A methionine in a surface loop of ClpS, the bacterial ATP-dependent Clp protease adapter protein, sits amid the site considered here, with an arginine to one side and a leucine and a glutamate to the other. The binder is a nanobody.

Target sequence: MSDDIPSEDGESGLTVQEARPKLRHPPRFKVLLLNDDYTPMDFVVEVLEGFFGMNREKATQVMLQVHTRGVGVCGVYTKDIAETKVAQVNDYARTNQHPLMCTMEEA

Starting nanobody: QLQLVESGGGLVQAGGSMRLSCAASRNIERLVMGWHRQAPGKQRELVAKILRGDTIYADSVKGRFTISRDNTKNTVYLQMNSLKVEDTAVYYCAAWDYRRNIRYWGQGTQVTVSS

A model of the two together, with the target as the first chain:
């Protein structure tokens, strides 16, 4: 997990160069779907197409990974985007009365 | 290896409340934790599960049962309110390590609801 501390003091790039904090890219997060024995496979495909921009062929491949391996990766995003995707998918699943669970982990 | 130990079961009068606990032998933060139950002559069924803040409940217990967890204590709870005789069952704690697709089960605790 990134413990990013943004610079708050006015960015002054030409001050004394003391052991600068290492630059790091923003942490990336995998968004995952978890298998259950109740959510229809076509609903999982719909979620993958609608929330993750997959075409039918790719969405079907990921749905099958979820089914056979227990988990499938839907995409990799910055933290804020991953959190939004997780919330949207979980809300959509509950509205449609499916127990599908979406979560995220740092990549 | 993950060990799960349930506690808190027993006899309770219909309409009463009971809280089950499940102590895990190691960190549970990244696991799907849950409760299942098996009544005499019936198949084991899901009661509730939790991953982070997302919870799922069987229709038969919605509004009466609450699953929760305390990651600092590696413990999962099932608060059971408005208990009915049909809630009588052996309750099992379960953990699912979805990255490895490995499931772990406790030994179960009996809950008996008398009328």
């Amino acid at each position: 997990m990134s413990d990013d501390i943004p610079s708050e003091d006015g960015e002054s790039g030409l001050t004394v160069q003391e052991a600068r904090p290492k630059l790091r890219h923003p942490p990336r997060f995998k968004v995952l779907l978890l298998n259950d024995d109740y959510t229809p496979m076509d609903f999982v495909v719909e979620v993958l197409e609608g929330f993750f921009g997959m075409n039918r062929e790719k969405a079907t491949q990921v749905m099958l990974q979820v089914h056979t391996r227990g988990v499938g990766v839907c995409g990799v995003y910055t933290k804020d985007i991953a959190e939004t995707k997780v919330a949207q998918v979980n809300d959509y699943a509950r509205t449609n009365q499916h127990p599908l669970m979406c979560t995220m982990e740092e990549a | 290896q993950l060990q799960l130990v349930e506690s808190g079961g027993g006899l309770v009068q219909a309409g009463g409340s009971m809280r089950l606990s499940c102590a895990a032998s190691r960190n549970i933060e990244r696991l799907v934790m849950g409760w299942h139950r098996q009544a005499p002559g019936k198949q084991r069924e899901l009661v509730a599960k939790i991953l982070r803040g997302d919870t799922i409940y069987a229709d038969s217990v919605k509004g009466r049962f609450t699953i929760s967890r305390d990651n600092t204590k590696n413990t999962v709870y099932l608060q059971m309110n408005s208990l009915k005789v049909e809630d009588t069952a052996v309750y099992y704690c379960a953990a699912w390590d979805y990255r490895r697709n490995i499931r772990y089960w406790g030994q179960g605790t009996q809950v008996t609801v008398s009328s």

Structures and effects on binding alike are computed predictions, not measurements. Numbering runs sequentially along each chain and follows no antibody scheme. Each round mutates the template, meaning the best nanobody so far.

Round 1 makes K49→I/R99→H. In CDR2, K49 rests on the target's M101, and in CDR3, R99 forms a salt bridge with the target's E105. The prediction reads as a loss in affinity, and the template stays. I49 still meets M101, but H99 only grazes E105. The missing charge pair is a plausible cause, though neither mutation is tested alone.

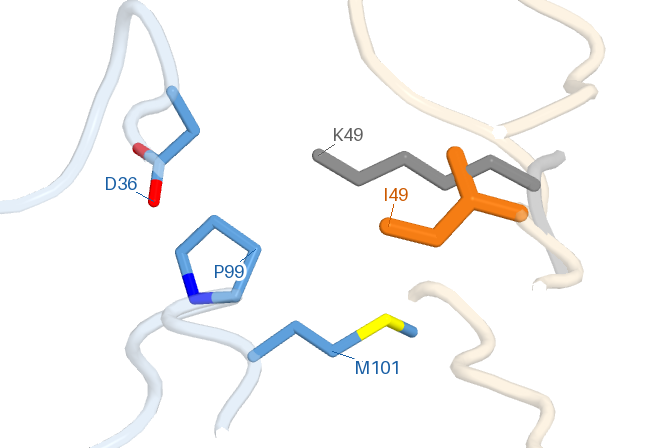
K49→I beside target D36, P99 and M101, with the old side chain gray, the new one orange and target residues blue. In every panel, a dashed line is a polar contact in that particular model; the text goes by what most predictions agree on, which may be fewer bonds.

Round 2 makes I56→V, shortening a CDR2 side chain that lies against the target's R94, P99 and M101. Against the template, predicted binding is far stronger, and the mutation is carried forward. V56 keeps those neighbors, while the binder's D54 gains contact with target N90 and its Y98 with target T103. Removing a methyl group may let the whole face settle closer.

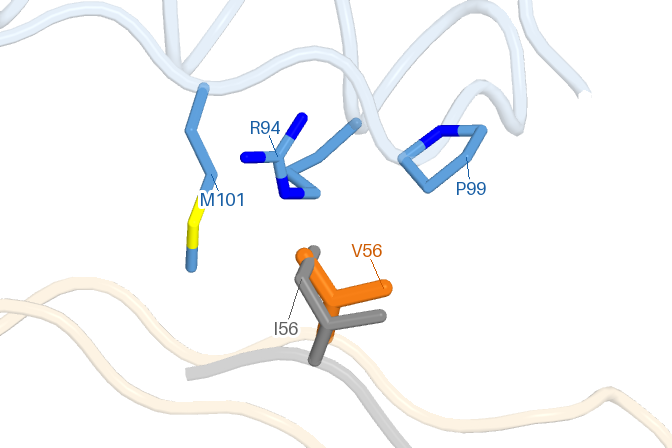
I56→V beside target R94, P99 and M101.

Round 3 makes Y98→N in CDR3, where the tyrosine covers the target's L34, T103 and E105 and hydrogen-bonds to E105. The model says this greatly weakens the interface, and it is dropped. No reliable binding arrangement emerges. Asparagine is polar but presumably lacks the reach and surface of the ring.

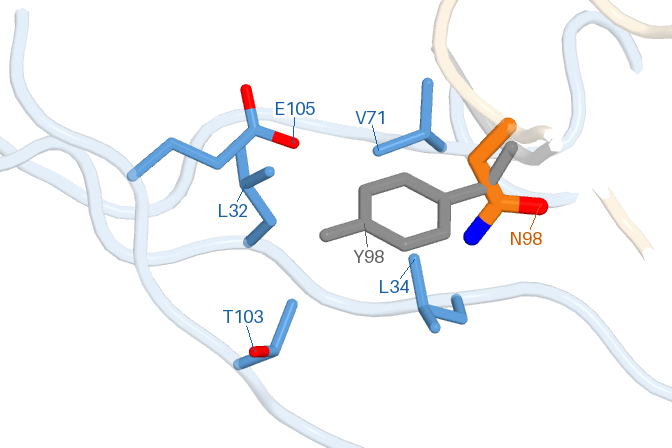
Y98→N laid onto the template's pose, with target L32, L34, V71, T103 and E105.

Round 4 makes R52→I in CDR2, where the arginine only brushes the target's T103 and M104. The variant's predicted affinity is far lower, so the template stands. The nanobody docks differently, with I52 against target I81 and T84 and a backbone hydrogen bond to target K85. A hydrophobic residue here may favor a competing placement, and new contacts need not mean a better interface.

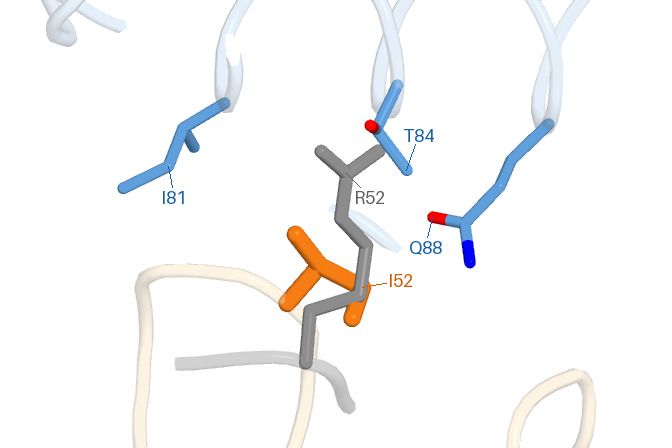
R52→I with the old binder laid onto the new pose, near target I81, T84 and Q88.

Round 5 makes V32→I/V56→N. V32 in CDR1 lightly touches the target's L34 and M101, and V56 sits on its R94, P99 and M101. A large loss in affinity is the expected result, and neither mutation is kept. The nanobody cannot be placed with confidence. A polar amide may suit the proline and methionine poorly, or the extra bulk at 32 may crowd them.

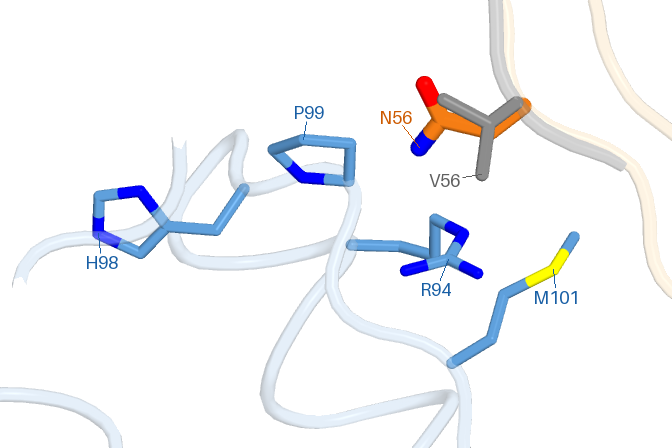
V56→N beside target R94, H98, P99 and M101.

Round 6 makes Y98→H, changing the ring that spans the target's L34, T103 and E105. Compared with the template, modelled binding is far weaker, and tyrosine stays. The histidine retains only L34. Its smaller ring probably cannot cover the leucine and reach the glutamate at once.

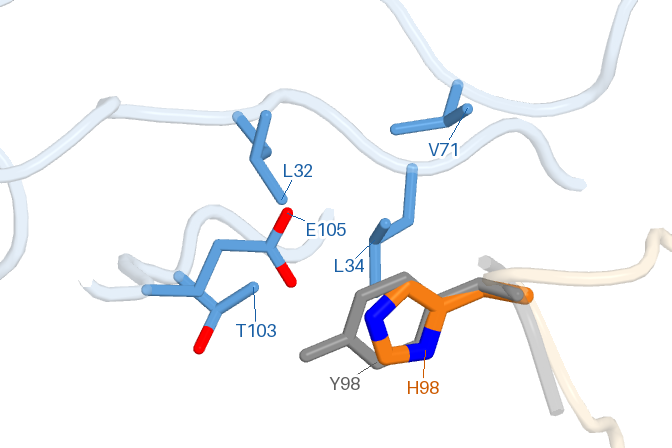
Y98→H beside target L32, L34, V71, T103 and E105.

Round 7 makes W96→F in CDR3, where the tryptophan lies on the target's L34, N35 and G70. The model finds a strengthened interface, and F96 joins the template. It keeps N35 and G70 but leaves L34. The binder's K49 now meets target P99, its Y98 trades target T103 for V71, and its N101 hydrogen-bonds to the backbone of target T68. Binder D54 loses its packing on target N90 and a salt bridge to target R94. The smaller ring seems to let CDR3 seat better, at some cost to CDR2.

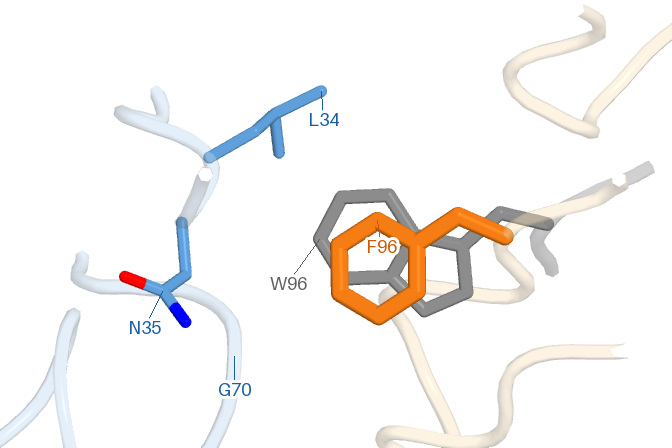
W96→F beside target L34, N35 and G70.

Round 8 makes I102→E at a CDR3 position with no lasting target contact. Predicted affinity is similar to the template's, and I102 remains. The glutamate also finds no partner, although the binder's R103 gains a hydrogen bond to the backbone of target N35. The position probably tolerates charge because it lies outside the interface.

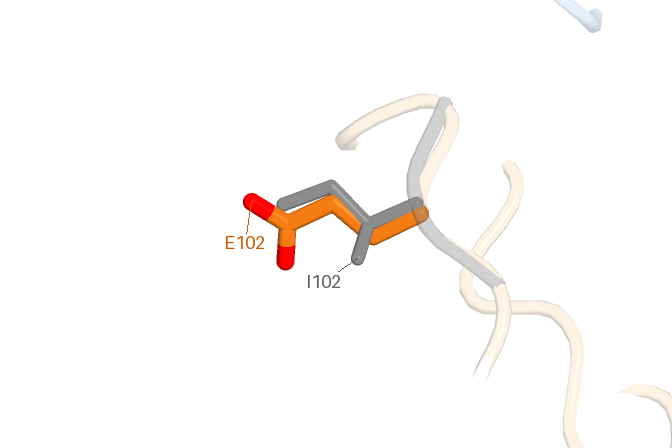
I102→E, with no target residue close enough to draw.

Round 9 makes D54→T/Y98→Q. D54 in CDR2 hydrogen-bonds to the target's N90, while Y98 lies across the target's L34, V71 and E105 and bonds to the glutamate. The forecast is a large loss in affinity, and the pair is discarded. No dependable complex is predicted. Losing the tyrosine could suffice, judging by rounds 3 and 6, which leaves the effect of T54 unknown.

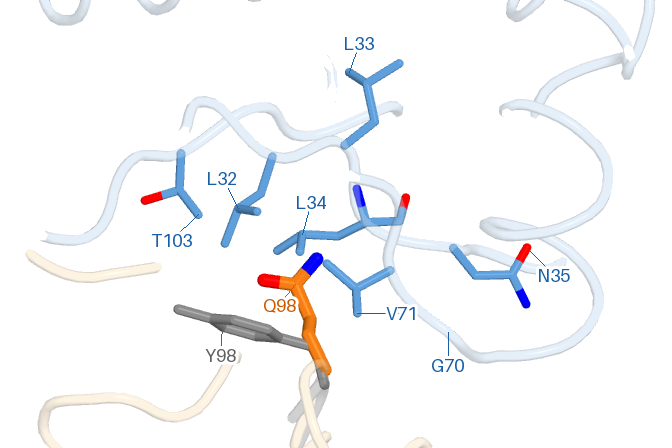
Y98→Q laid onto the template's pose, with target residues including L34, G70, V71 and T103.

Round 10 makes K49→T/D54→F. K49 lies along the target's P99 and M101 and hydrogen-bonds to the P99 backbone, while D54 bonds to target N90. Next to the template, the variant is predicted to bind far more weakly and is set aside. T49 scarcely reaches M101, F54 rests on target V86, and the binder's R52 loses its hydrogen bond to target T103. The new hydrophobic contact apparently cannot replace the polar links of CDR2.

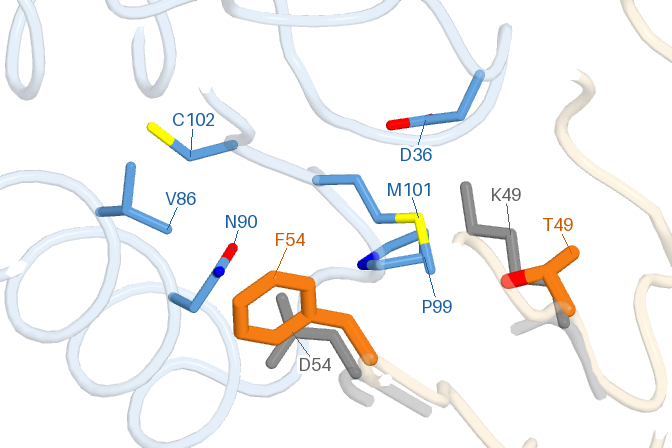
K49→T/D54→F with target D36, V86, N90, P99, M101 and C102.

Round 11 makes V56→F/R103→N. V56 contacts the target's R94, P99 and M101, and R103 in CDR3 skims the target's N35, D36 and D37. According to the model the interface strengthens, and both mutations are carried forward. F56 lies against target R94, H98 and P99, while N103 has no steady partner. The binder's D54 again packs against N90 and pairs with R94, its T55 gains a backbone hydrogen bond to R94, and its L51 leaves M101. The ring may help seat CDR2 around the arginine, but the two mutations cannot be credited separately.

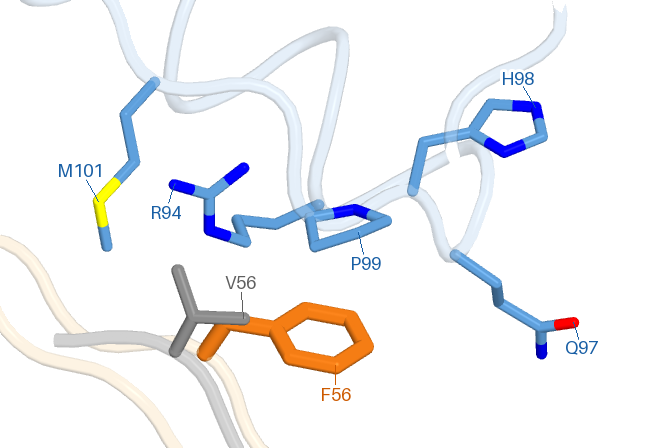
V56→F beside target R94, Q97, H98, P99 and M101.

Round 12 makes L51→Y in CDR2, where the leucine touches the target's T103. Computed affinity is about level with the template's, and L51 stays. Y51 keeps T103 and adds target L34, and the binder's Y98 reaches target L32. There appears to be room for a ring, but the contacts do not explain why it brings no gain.

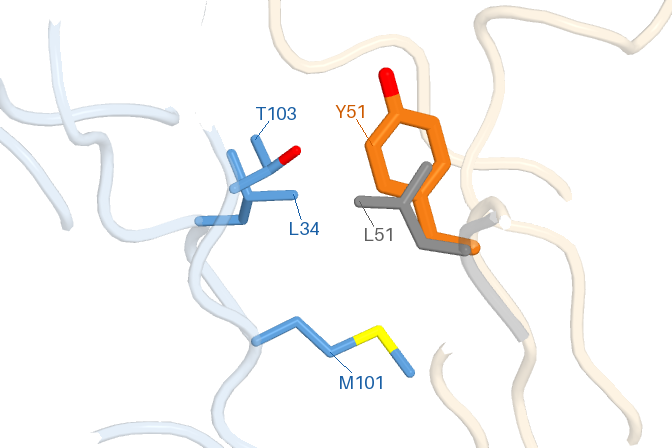
L51→Y beside target L34, M101 and T103.

Round 13 makes R52→S/Y98→R. R52 hydrogen-bonds to the target's T103, and Y98 spans its L34, V71 and E105. The prediction points to a loss in affinity, so the template holds. S52 has no stable contact, whereas R98 lies over target L32, L34 and V71 and forms a salt bridge with E105. The binder's V32 and L51 also meet target M101. Arginine may partly imitate the tyrosine's long body and polar tip, and the loss could come from either mutation.

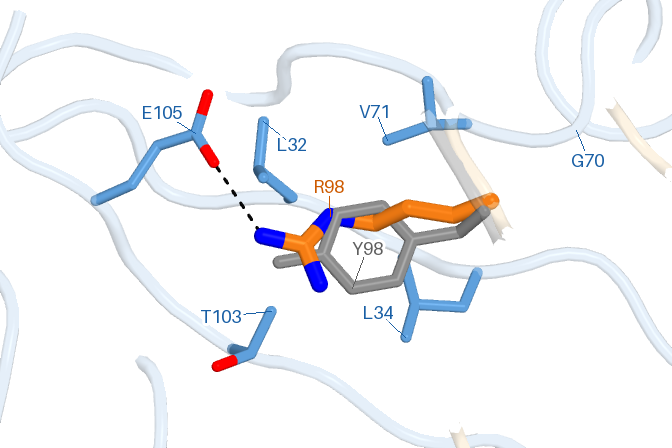
Y98→R beside target L32, L34, G70, V71, T103 and E105.

Round 14 makes F96→N/Y98→K. F96 rests on the target's N35 and G70, and Y98 on its L34, V71 and E105. Relative to the template, expected binding is far weaker, and both rings stay. The model settles on no convincing arrangement. A positive charge offered to E105 probably cannot make up for so much lost aromatic surface.

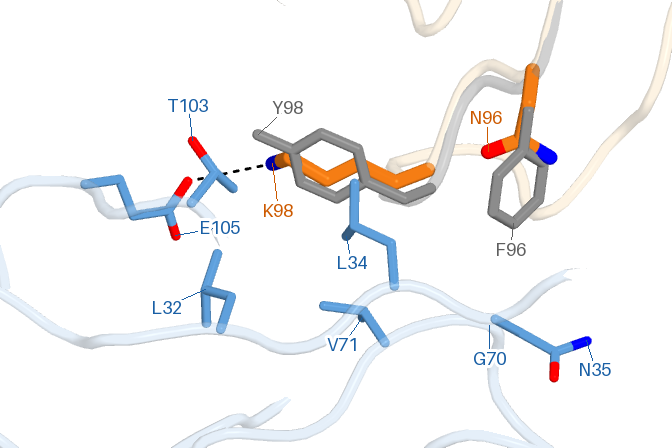
F96→N/Y98→K with target residues including L34, N35, G70, V71 and E105.

Round 15 makes T55→A in CDR2, at a residue whose backbone hydrogen-bonds to the target's R94. The model says the interface is about as strong as before, and T55 is retained. The bond survives, and the binder's V32 gains contact with target M101. A main-chain interaction presumably asks little of the side chain.

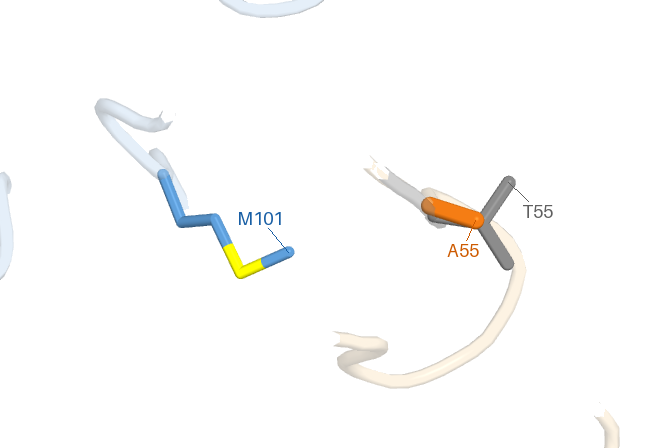
T55→A with target M101.

Round 16 makes T55→Y/Y98→L, changing the residue bonded to the target's R94 and the ring over its L34, V71 and E105. This variant's modelled affinity is far lower, and it is dropped. Y55 preserves the backbone bond, but L98 touches only L34. Binder F96 loses target N35, while binder N101 leaves target G70 and shifts its hydrogen bond from the target backbone at T68 to that at R69. Since the losses cluster in CDR3, leucine is the likelier cause.

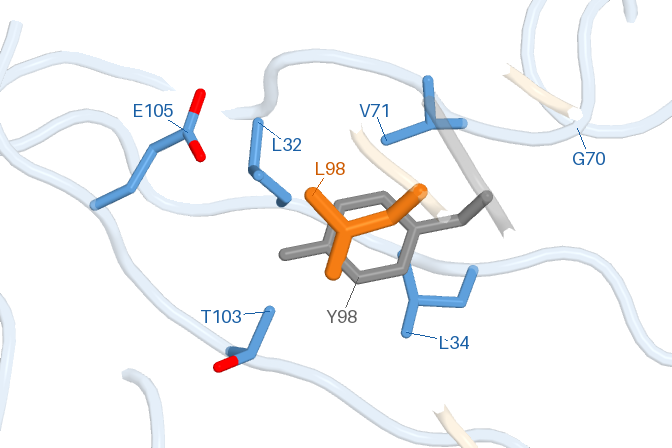
Y98→L beside target L32, L34, G70, V71, T103 and E105.

Round 17 makes F56→Y, adding a hydroxyl to the ring that meets the target's R94, H98 and P99. Against the template, predicted binding is equivalent, and F56 stays. Y56 has the same neighbors, suggesting that the ring supplies the contact and the hydroxyl adds little.

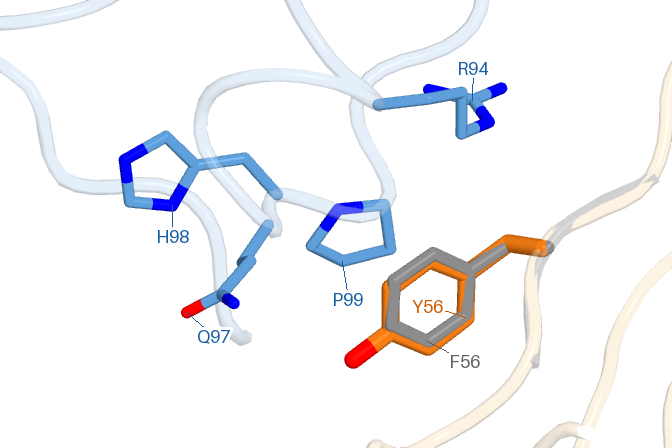
F56→Y beside target R94, Q97, H98 and P99.

Round 18 makes R52→N/Y98→M. R52 bonds to the target's T103, and Y98 covers its L34 and V71 while bonding to E105. The model reports a greatly weakened interface, and the template is unchanged. No trustworthy placement is found. Methionine cannot donate the tyrosine's hydrogen bond and asparagine may fall short of T103, so either could contribute.

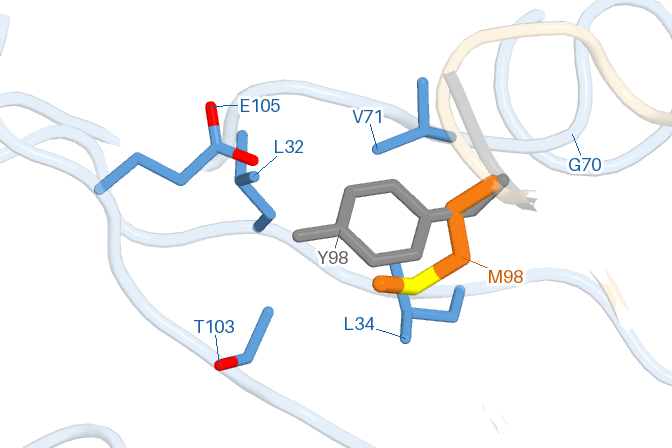
Y98→M laid onto the template's pose, with target L32, L34, G70, V71, T103 and E105.

The best design overall comes from round 11. It differs from the start by I56→F/W96→F/R103→N and is predicted to bind far better, through a confidently modelled interface.

Final nanobody: QLQLVESGGGLVQAGGSMRLSCAASRNIERLVMGWHRQAPGKQRELVAKILRGDTFYADSVKGRFTISRDNTKNTVYLQMNSLKVEDTAVYYCAAFDYRRNINYWGQGTQVTVSS

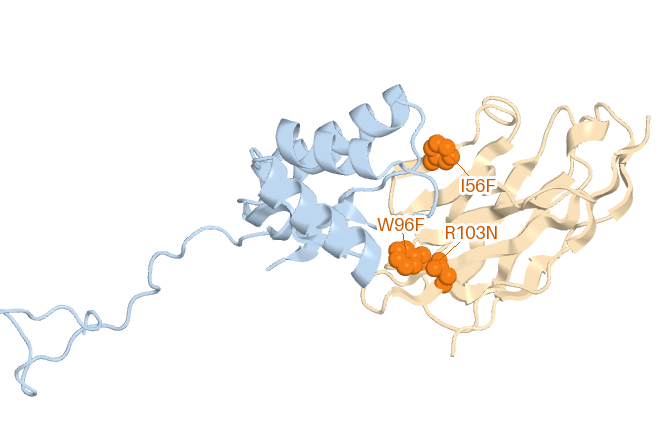
The final complex, with the target pale blue, the binder pale orange and side chains that differ from the start as orange spheres.

The predictions favor a binder that holds ClpS with both CDR3 and CDR2. In CDR3 they favor tyrosine at 98, covering the target's L34 and V71 while hydrogen-bonding to E105, and phenylalanine over tryptophan at 96, against the target's N35 and G70. Binder R99 adds a salt bridge to E105, and binder N101 bonds to the backbone of target T68.

In CDR2, the favored design has polar side chains with matching target partners: K49 for D36 and the P99 backbone, with its stem along M101, R52 for T103, and D54 for N90 and R94. At binder position 56, valine is preferred to isoleucine, and phenylalanine or tyrosine fares best, though only tested alongside N103. The framework's H36 and L46 touch target Y38 but are untested. Binder positions 51, 55 and 102 accept the single mutations tried without benefit. The predictions argue against replacing the binder's Y98 or putting isoleucine at 52 and, on the less certain evidence of paired mutations, against asparagine at 56 or removing the charges at 49, 54 and 99.